A minibinder for a Pseudovibrio Beta/Gamma crystallin

The starting design is a 65-residue minibinder that lays its third strand alongside a strand of its target, a Beta/Gamma crystallin from Pseudovibrio. Structures and outcomes alike come from computer prediction, with nothing measured in a laboratory.

Target sequence: MIRQIAGIAFLLAGTSVAMAEDHSGDVRANRSTIVNRHFYYNSQLCSSGPIAQVKLKKEPKHGSVKIVRSVWVPEKGKCKGKKFKGVDIIYTPKRGYRGPDEFSTKYSMPKYANRSTLRYLHDNYKMQVK

Starting design: MSEVTLRVRKGDRKATVSAPSSDVKFSPYLSELEALAGSLTRKAVEKAKKVLGEDFEVEDVWFFF

Folding the sequences together gives this model.
């Protein structure tokens, strides 16, 4: 039985505000763009850790957001060729839209390598669709 | 946020140190994440040296992005 870190959805832990980060950049109109990725892994053992449980907090006004499971395989280093599981955050503007848009997410991860304590995180995304 | 956390030991002394990065931009390129992981690991090792001195053992290394 998982301590429920990987299987726990912190849906409503919507009161958590441990950290907030702002992400900004340009994205192409009429394309989906991976605007962020979250991976948690042990680089000594080359083993995958919990998958971040990401929820959309503020929806974009001019597009959509998909949060999808993904696999990363490092191309060099000690863990070359090993599979790590995580998520991609994908923004897709509405067809033909150009201009600003924004959205935000929230998620939780283990604090440090300590499984008994969780960190609650928020990310803000500001895009210029060009 | 990106962060490396080390759990380290020297004899009976243990420590946990972390090296975060708050410099985030849109990045679809995983090779940049690999380089960042290396840089943060080196920074975390320097923090461990300040706590335990040199010649400590690394029990665990975690990255998250």
């Amino acid at each position: 039985m998982i301590r429920q870190i990987a299987g726990i959805a912190f849906l409503l832990a919507g009161t958590s505000v441990a950290m907030a980060e702002d992400h900004s950049g340009d994205v192409r109109a009429n394309r989906s763009t991976i605007v962020n990725r979250h991976f948690y892994y042990n680089s000594q053992l080359c083993s995958s850790g919990p998958i971040a449980q990401v929820k959309l907090k503020k929806e974009p006004k001019h597009g959509s957001v998909k949060i999808v499971r993904s696999v990363w395989v490092p191309e060099k280093g000690k863990c070359k060729g090993k599979k790590f599981k995580g998520v991609d955050i994908i923004y897709t503007p509405k067809r033909g839209y150009r201009g600003p848009d924004e959205f935000s997410t929230k998620y939780s991860m283990p604090k440090y390598a300590n499984r008994s304590t969780l960190r609650y995180l928020h990310d803000n995304y500001k895009m210029q669709v060009k | 946020m990106s962060e490396v956390t080390l759990r380290v030991r020297k004899g009976d002394r243990k420590a946990t140190v972390s090296a975060p990065s708050s410099d985030v931009k849109f990045s679809p390129y995983l090779s940049e994440l690999e380089a960042l992981a290396g840089s943060l690991t080196r920074k975390a090792v320097e923090k461990a040296k300040k706590v335990l001195g040199e010649d400590f053992e690394v029990e665990d290394v975690w990255f998250f992005f």

The binder's Val61, Phe63 and Phe65 pair through backbone hydrogen bonds with target Ser43, Tyr41 and Phe39. A binder loop lies over target His23 to Gly25, the helix meets target Arg37 and Trp72, and the first strand reaches target Arg119. All mutations are in the binder. Each mutant is made from, and compared with, the working design, meaning the best so far, and its mutations carry forward only if it ranks better.

1. What do F26D, E34Y, V61S and W62F do together? Phe26 rests against target Val35 and Met127, Glu34 meets target Trp72, Val61 touches target Gln44, and Trp62 covers target Tyr40 to Asn42. Prediction: The mutant ranks worse. It cannot be placed reliably on the target, so its contacts are unknown, and no single mutation can be blamed.

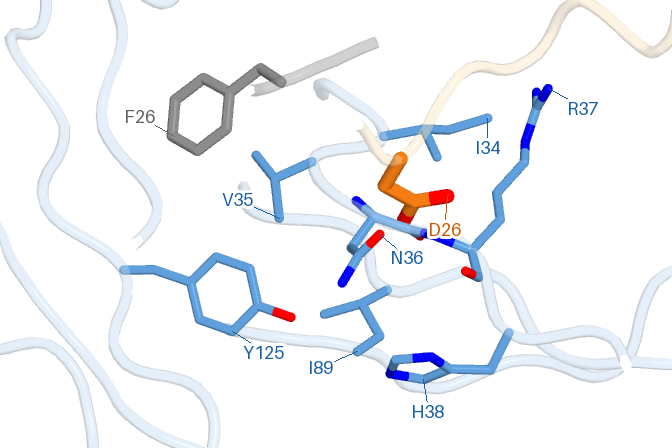
F26D overlaid on the earlier pose near target Val35, Arg37 and His38, with the old side chain gray, the new one orange and target residues blue. Throughout, dashed lines are the polar contacts of just the one model drawn; the description keeps to bonds found in a majority of the models.

2. How does F63I fare? Phe63 pairs with the backbone of target Tyr41 and leans against that residue. Prediction: Computed binding goes up sharply, and this becomes the working design. Ile63 keeps both interactions and also touches target Ser43, while binder Val24 gains a backbone hydrogen bond to target Ser24. Isoleucine favors strands and may fit this spot better than a broad ring.

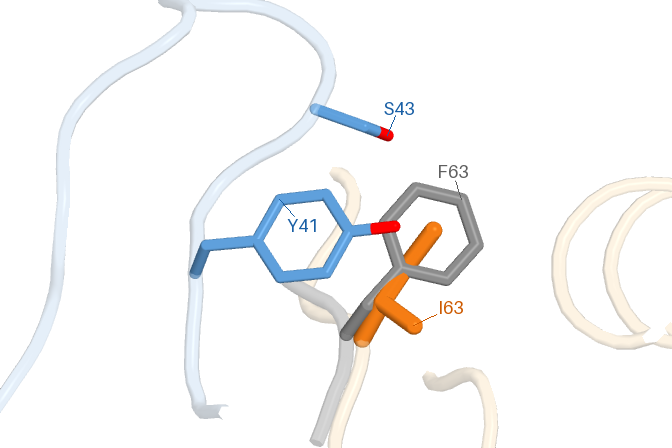
F63I beside target Tyr41 and Ser43.

3. What follows from F26L, E59R, D60H and I63K? Phe26 contacts a patch including target Val27, Val35 and Met127. Glu59 grazes target Gln44, Asp60 hydrogen-bonds to target Asn42, and Ile63 meets target Tyr41 and Ser43. Prediction: The mutant is expected to be a much weaker binder, and its position is uncertain. Trading two acids and a hydrophobic residue for more basic side chains may upset the pairing strand, though the loop mutation could contribute.

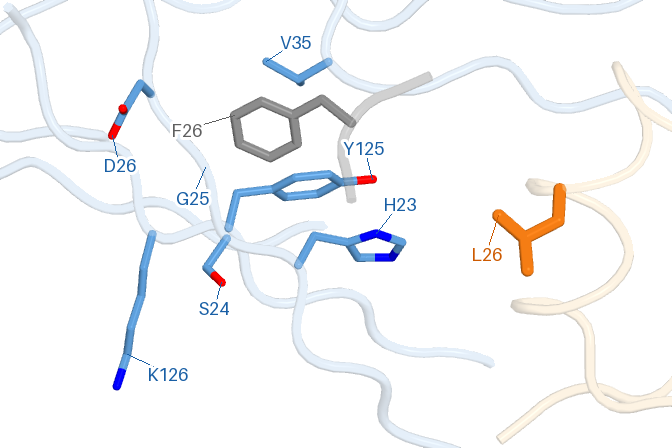
F26L overlaid on the earlier pose near target His23, Ser24, Gly25 and Val35.

4. What about K25R, L33Q, V58L and F64W? Lys25 brushes target Ser24, Leu33 touches target Arg37, and the Val58 backbone bonds to target Gln44. Phe64 sits among target Tyr40, Tyr107, Met109 and Leu121. Prediction: This set ranks far worse. Trp64 exchanges target Tyr107 for Arg119, the other new residues make only faint contact, and binder Val24 loses its backbone bond. Several small losses may be adding up.

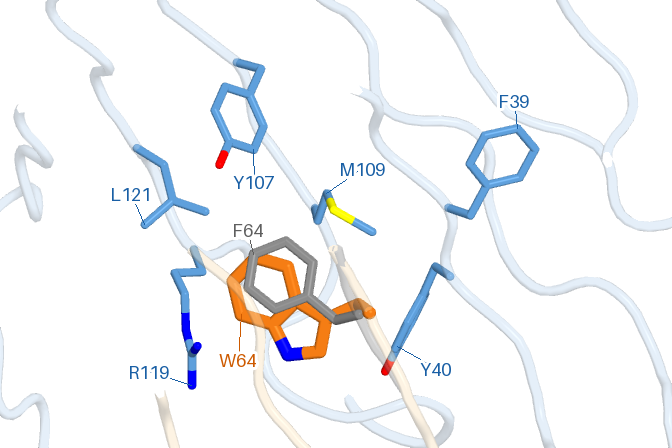
F64W among target Tyr40, Tyr107, Met109, Arg119 and Leu121.

5. Does V24N matter? In the binder's loop, Val24 touches target Asp22 and pairs with the backbone of target Ser24. Prediction: The ranking is about the same. Asn24 loses the first contact but keeps the backbone bond, which suggests that the side chain contributes little.

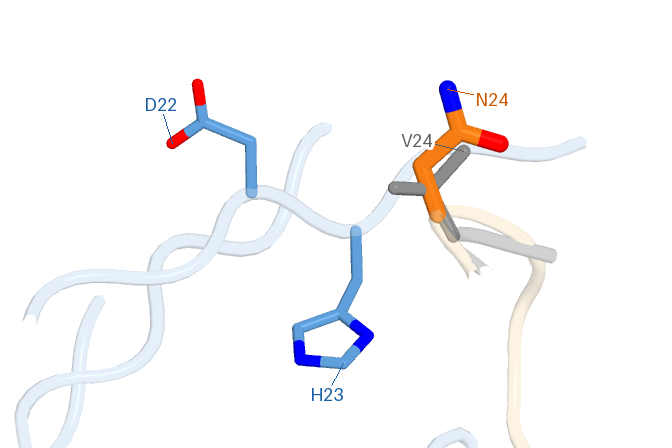
V24N near target Asp22 and His23.

6. What is the effect of L30E? From the helix, Leu30 lies against target Arg37 and Trp72. Prediction: Computed binding goes down. Glu30 stays on target Trp72 but leaves Arg37 and sits near target Glu75, where like charges probably repel. Binder Val24 and Glu34 also lose hydrogen bonds to the target.

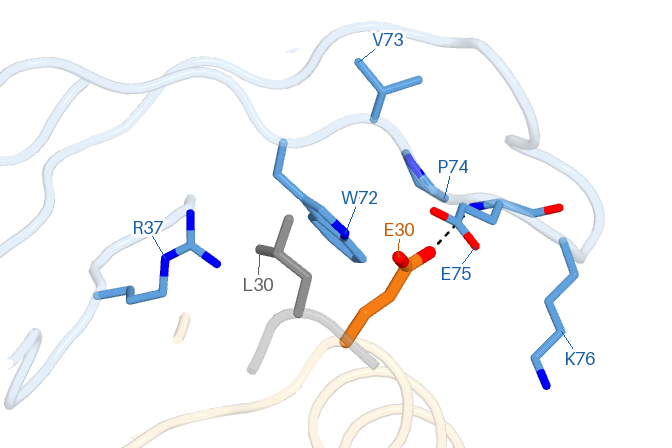
L30E with target Arg37, Trp72 and Glu75.

7. Where does S27L rank? Ser27, in the loop, only skims target Val35. Prediction: The mutant ranks better and becomes the working design. Leu27 lightly touches target Val35 and Arg37. Farther off, binder Met1 gains contacts with target Tyr107, Met109 and Leu121, while binder Trp62 and Phe64 lose some of theirs. The local contacts do not explain the gain.

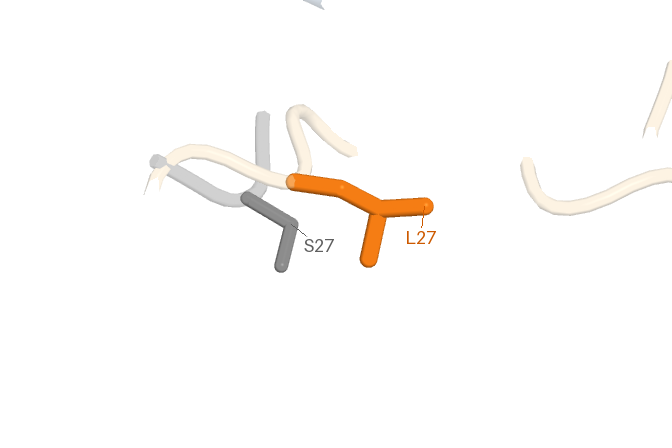
S27L, with no target residue near enough to draw.

8. What does V51I do? Val51 is a helix residue with no lasting target contact. Prediction: Computed binding is essentially unchanged. Ile51 makes no lasting contact either, so its extra carbon presumably offers the interface nothing.

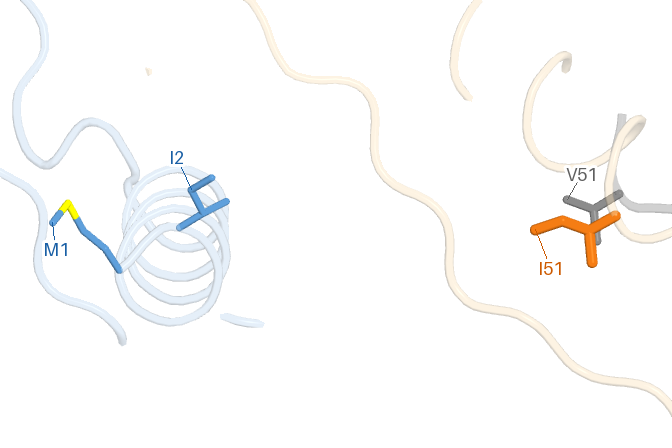
V51I with the target's Met1 and Ile2.

9. How does F65V compare? Phe65 ends the pairing strand, forming backbone bonds with target His38 and Phe39 and touching target Phe39, Tyr41 and Trp72. Prediction: The mutation is computed to be unfavorable. Val65 keeps the backbone bonds but, of those aromatic residues, reaches only target Phe39. It seems too short to span the cluster.

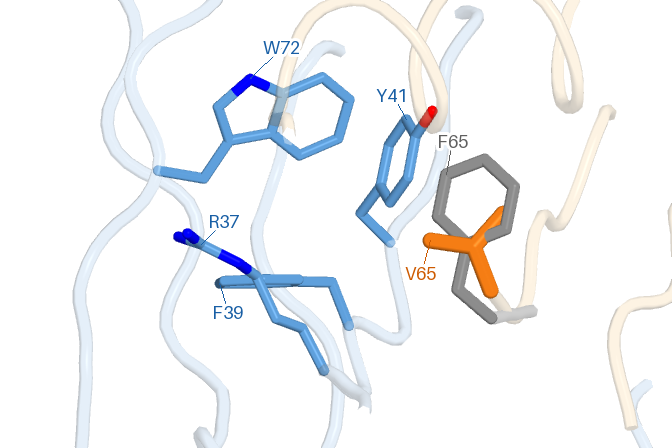
F65V facing target Phe39, Tyr41 and Trp72.

10. What comes of combining F26D, L30I, W62F and I63F? Phe26 covers the patch around target Val35, Leu30 meets target Arg37 and Trp72, Trp62 touches target Tyr41, Asn42 and Gly49, and Ile63 contacts target Tyr41 and Ser43. Prediction: The mutant underperforms badly in silico, with no dependable placement. Undoing the favorable F63I and putting a charge on a largely hydrophobic patch are plausible causes, though neither is isolated here.

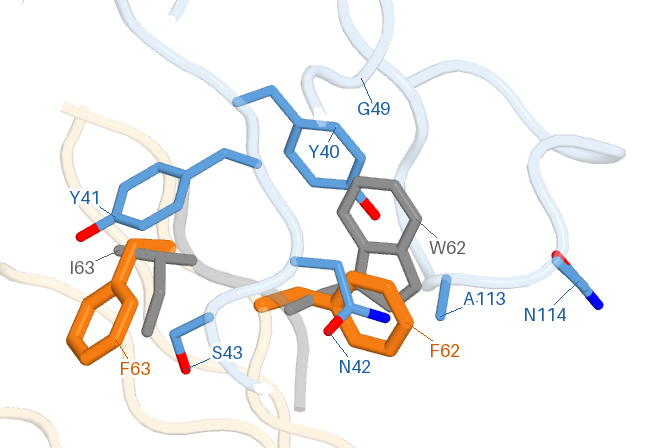
W62F and I63F near target Tyr41, Asn42, Ser43 and Ala113.

11. What happens with V8A, E59D, W62F and F64Y? Val8 has no consistent target contact, and Glu59 brushes target Gln44. Trp62 meets target Tyr41, Asn42 and Gly49, while Phe64 rests on target Tyr40, Met109 and Pro110. Prediction: This is expected to be a stronger binder, and all four mutations enter the working design. Tyr64 keeps the ring's contacts and adds a hydrogen bond to the backbone of target Tyr112. Phe62 touches target Asn42 and Ala113, Asp59 grazes target Gln44 and Leu45, and Ala8 stays uninvolved. Binder Val61 gains a backbone bond to target Asn42. The added hydrogen bonds may help, but the credit belongs to the set.

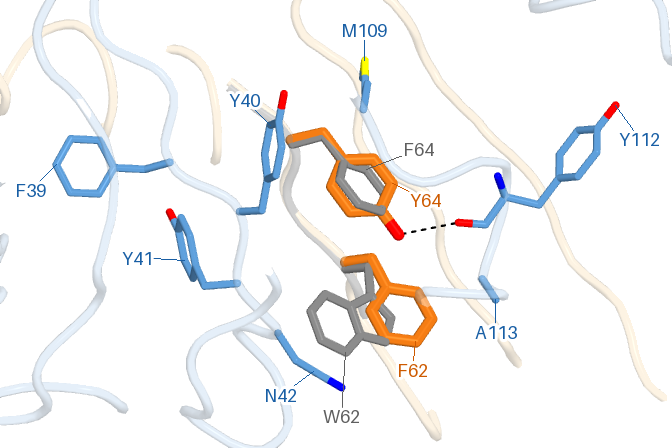
F64Y and W62F with target Tyr40, Asn42, Met109, Tyr112 and Ala113.

12. How does L30Q turn out? Leu30 still contacts target Arg37 and Trp72. Prediction: The mutant ranks about level with the working design. Gln30 touches target Trp72 and Glu75 and bonds to the backbone of target Val73, while the binder loses contacts with target Arg37. Since glutamine resembles an uncharged glutamate, this supports charge as the trouble with L30E.

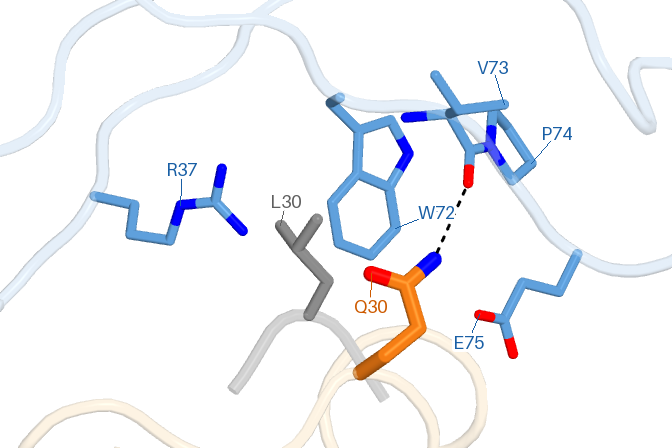
L30Q beside target Arg37, Trp72, Val73 and Glu75.

13. Does V24S shift the ranking? Binder Val24 pairs with the backbone of target Ser24. Prediction: Computed binding holds steady. The new serine keeps that bond, as asparagine does, again suggesting that this position works through its backbone.

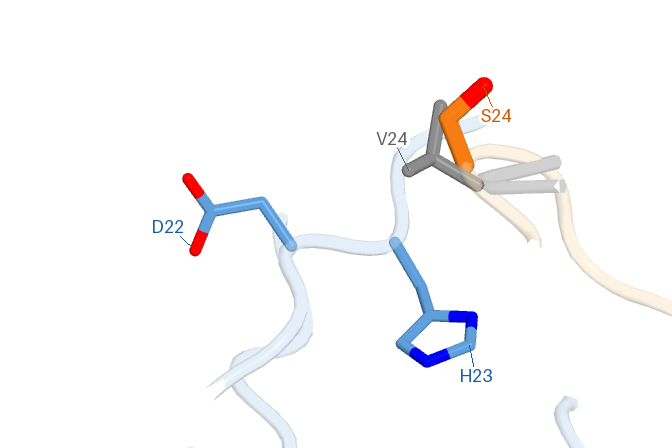
V24S near target Asp22 and His23.

14. What do P28I, D60V, I63F and Y64L bring? The Pro28 backbone bonds to target Arg37, and Asp60 to target Asn42. Ile63 meets target Tyr41 and Ser43, while Tyr64 engages target Tyr40, Met109, Pro110 and Tyr112. Prediction: Computed binding goes down steeply, and no trustworthy arrangement emerges. The return of Phe63 may contribute, as may the removal of hydrogen-bonding side chains at binder positions 60 and 64.

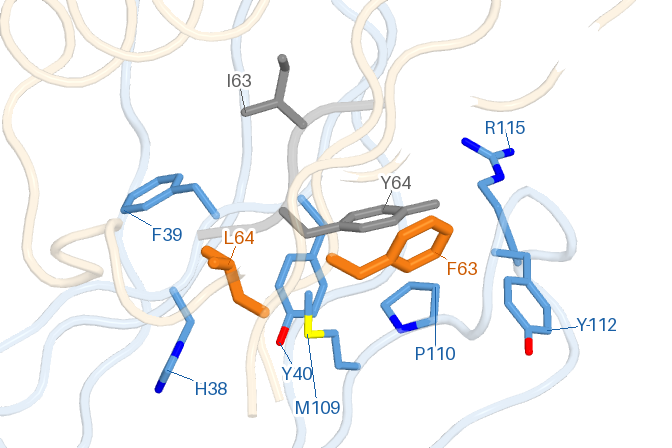
Y64L and I63F overlaid on the earlier pose near target Tyr40, Met109, Pro110 and Tyr112.

15. What does F26D do alone? Phe26 lies across target His23, Ser24, Gly25, Val27, Val35 and Met127. Prediction: It is computed to be strongly unfavorable. Asp26 holds no stable contact, the binder shifts, and the loop's backbone bonds to target Ser24 and Arg37 disappear. The ring probably anchors the loop on a surface that offers a small, charged side chain little in return for shedding water.

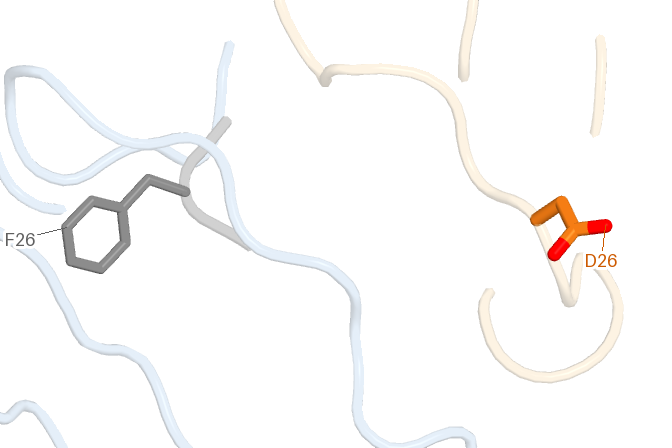
F26D with the earlier binder overlaid on the new pose and no target residue near enough to draw.

16. How do E3T, V61Q, I63D and Y64V fare? Glu3 forms a salt bridge with target Arg119. Val61 and Ile63 pair with target Ser43 and Tyr41, and Tyr64 rests on target Tyr40, Met109 and Pro110. Prediction: The mutant ranks far worse, and where it sits is unclear. Aspartate is a poor strand former and may disturb the pairing, although removing the acid at position 3 or the ring at 64 could also count.

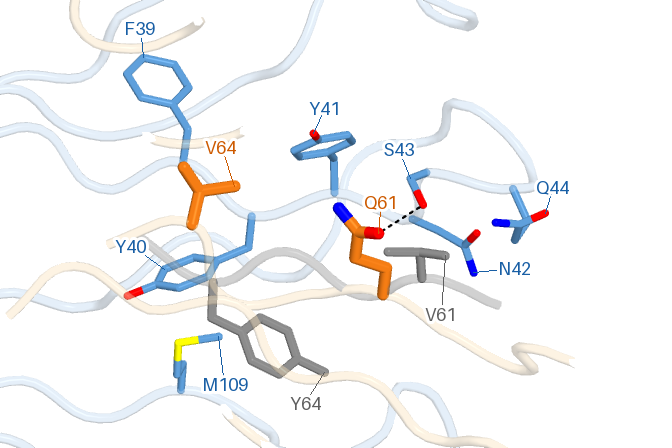
Y64V and V61Q with target Tyr40, Ser43, Gln44 and Met109.

17. What is the result of D60T? Asp60, in the pairing strand, hydrogen-bonds to target Asn42. Prediction: The mutant underperforms in silico. Thr60 touches target Tyr112 and makes a backbone bond to target Gln44, but the bonds from binder positions 60 and 61 to target Asn42 are gone. Aspartate may be what holds this stretch in place.

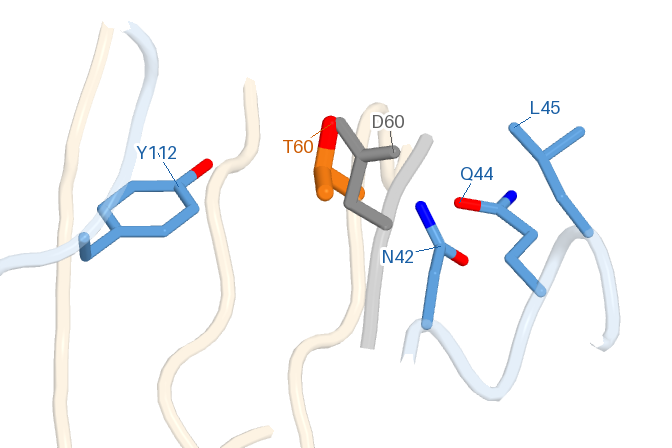
D60T among target Asn42, Gln44, Leu45 and Tyr112.

18. Does P28Y make a difference? Pro28, in the loop, bonds through its backbone to target Arg37. Prediction: The mutation is computed to be roughly neutral. Tyr28 keeps that bond, touches target Thr33 and hydrogen-bonds to the backbone of target Asp26. These additions bring no clear benefit, perhaps because the loop gives up proline's rigidity.

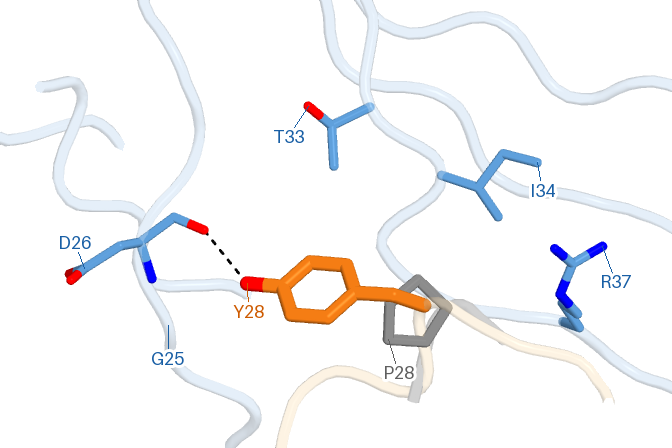
P28Y near target Asp26, Thr33 and Arg37.

19. Where do R7A, S18A, D60S and I63V leave the design? Arg7 touches target Ala113, Ser18 has no regular target contact, Asp60 bonds to target Asn42, and Ile63 meets target Tyr41 and Ser43. Prediction: A weaker binder is expected. Ala7 loses contact, Ala18 reaches target Tyr112, and Val63 keeps target Tyr41 but misses Ser43. Ser60 trades target Asn42 for a backbone bond to Gln44. That echoes D60T and may be part of the cause, but the effects cannot be separated.

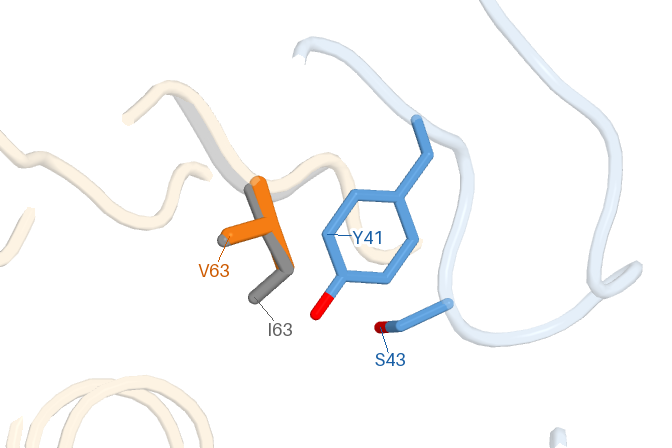
I63V beside target Tyr41 and Ser43.

The best design overall is mutant 11, which carries V8A, S27L, E59D, W62F, F63I and F64Y. It ranks far better than the start, and its interface is predicted with confidence.

Final design: MSEVTLRARKGDRKATVSAPSSDVKFLPYLSELEALAGSLTRKAVEKAKKVLGEDFEVDDVFIYF

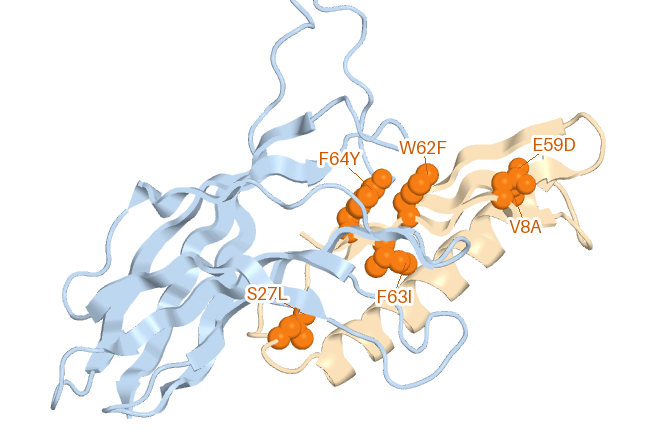
The whole final complex, with the target pale blue, the binder pale orange and side chains that differ from the start as orange spheres.

What does this target want from a binder? The predictions favor a strand paired with target Phe39 to Ser43 through binder positions 61, 63 and 65. Along it, they prefer isoleucine to phenylalanine at 63, a ring large enough to reach target Tyr41 at 65, and aspartate at 60 to bond with target Asn42. Binder Phe62 and Tyr64 appear to suit the strand too, though they are supported only as part of a group. In the binder's loop, they favor Phe26 on the hydrophobic patch of target Val27, Val35 and Met127, and leucine over serine at 27 for reasons that remain unclear.

Binder positions 24, 28 and 51 tolerate the single mutations tried, and position 30 accepts leucine or glutamine. The predictions argue against an acid at 26 or 30, a bulky ring at 63, a small side chain at 65, and giving up the hydrogen bond from binder Asp60 to target Asn42.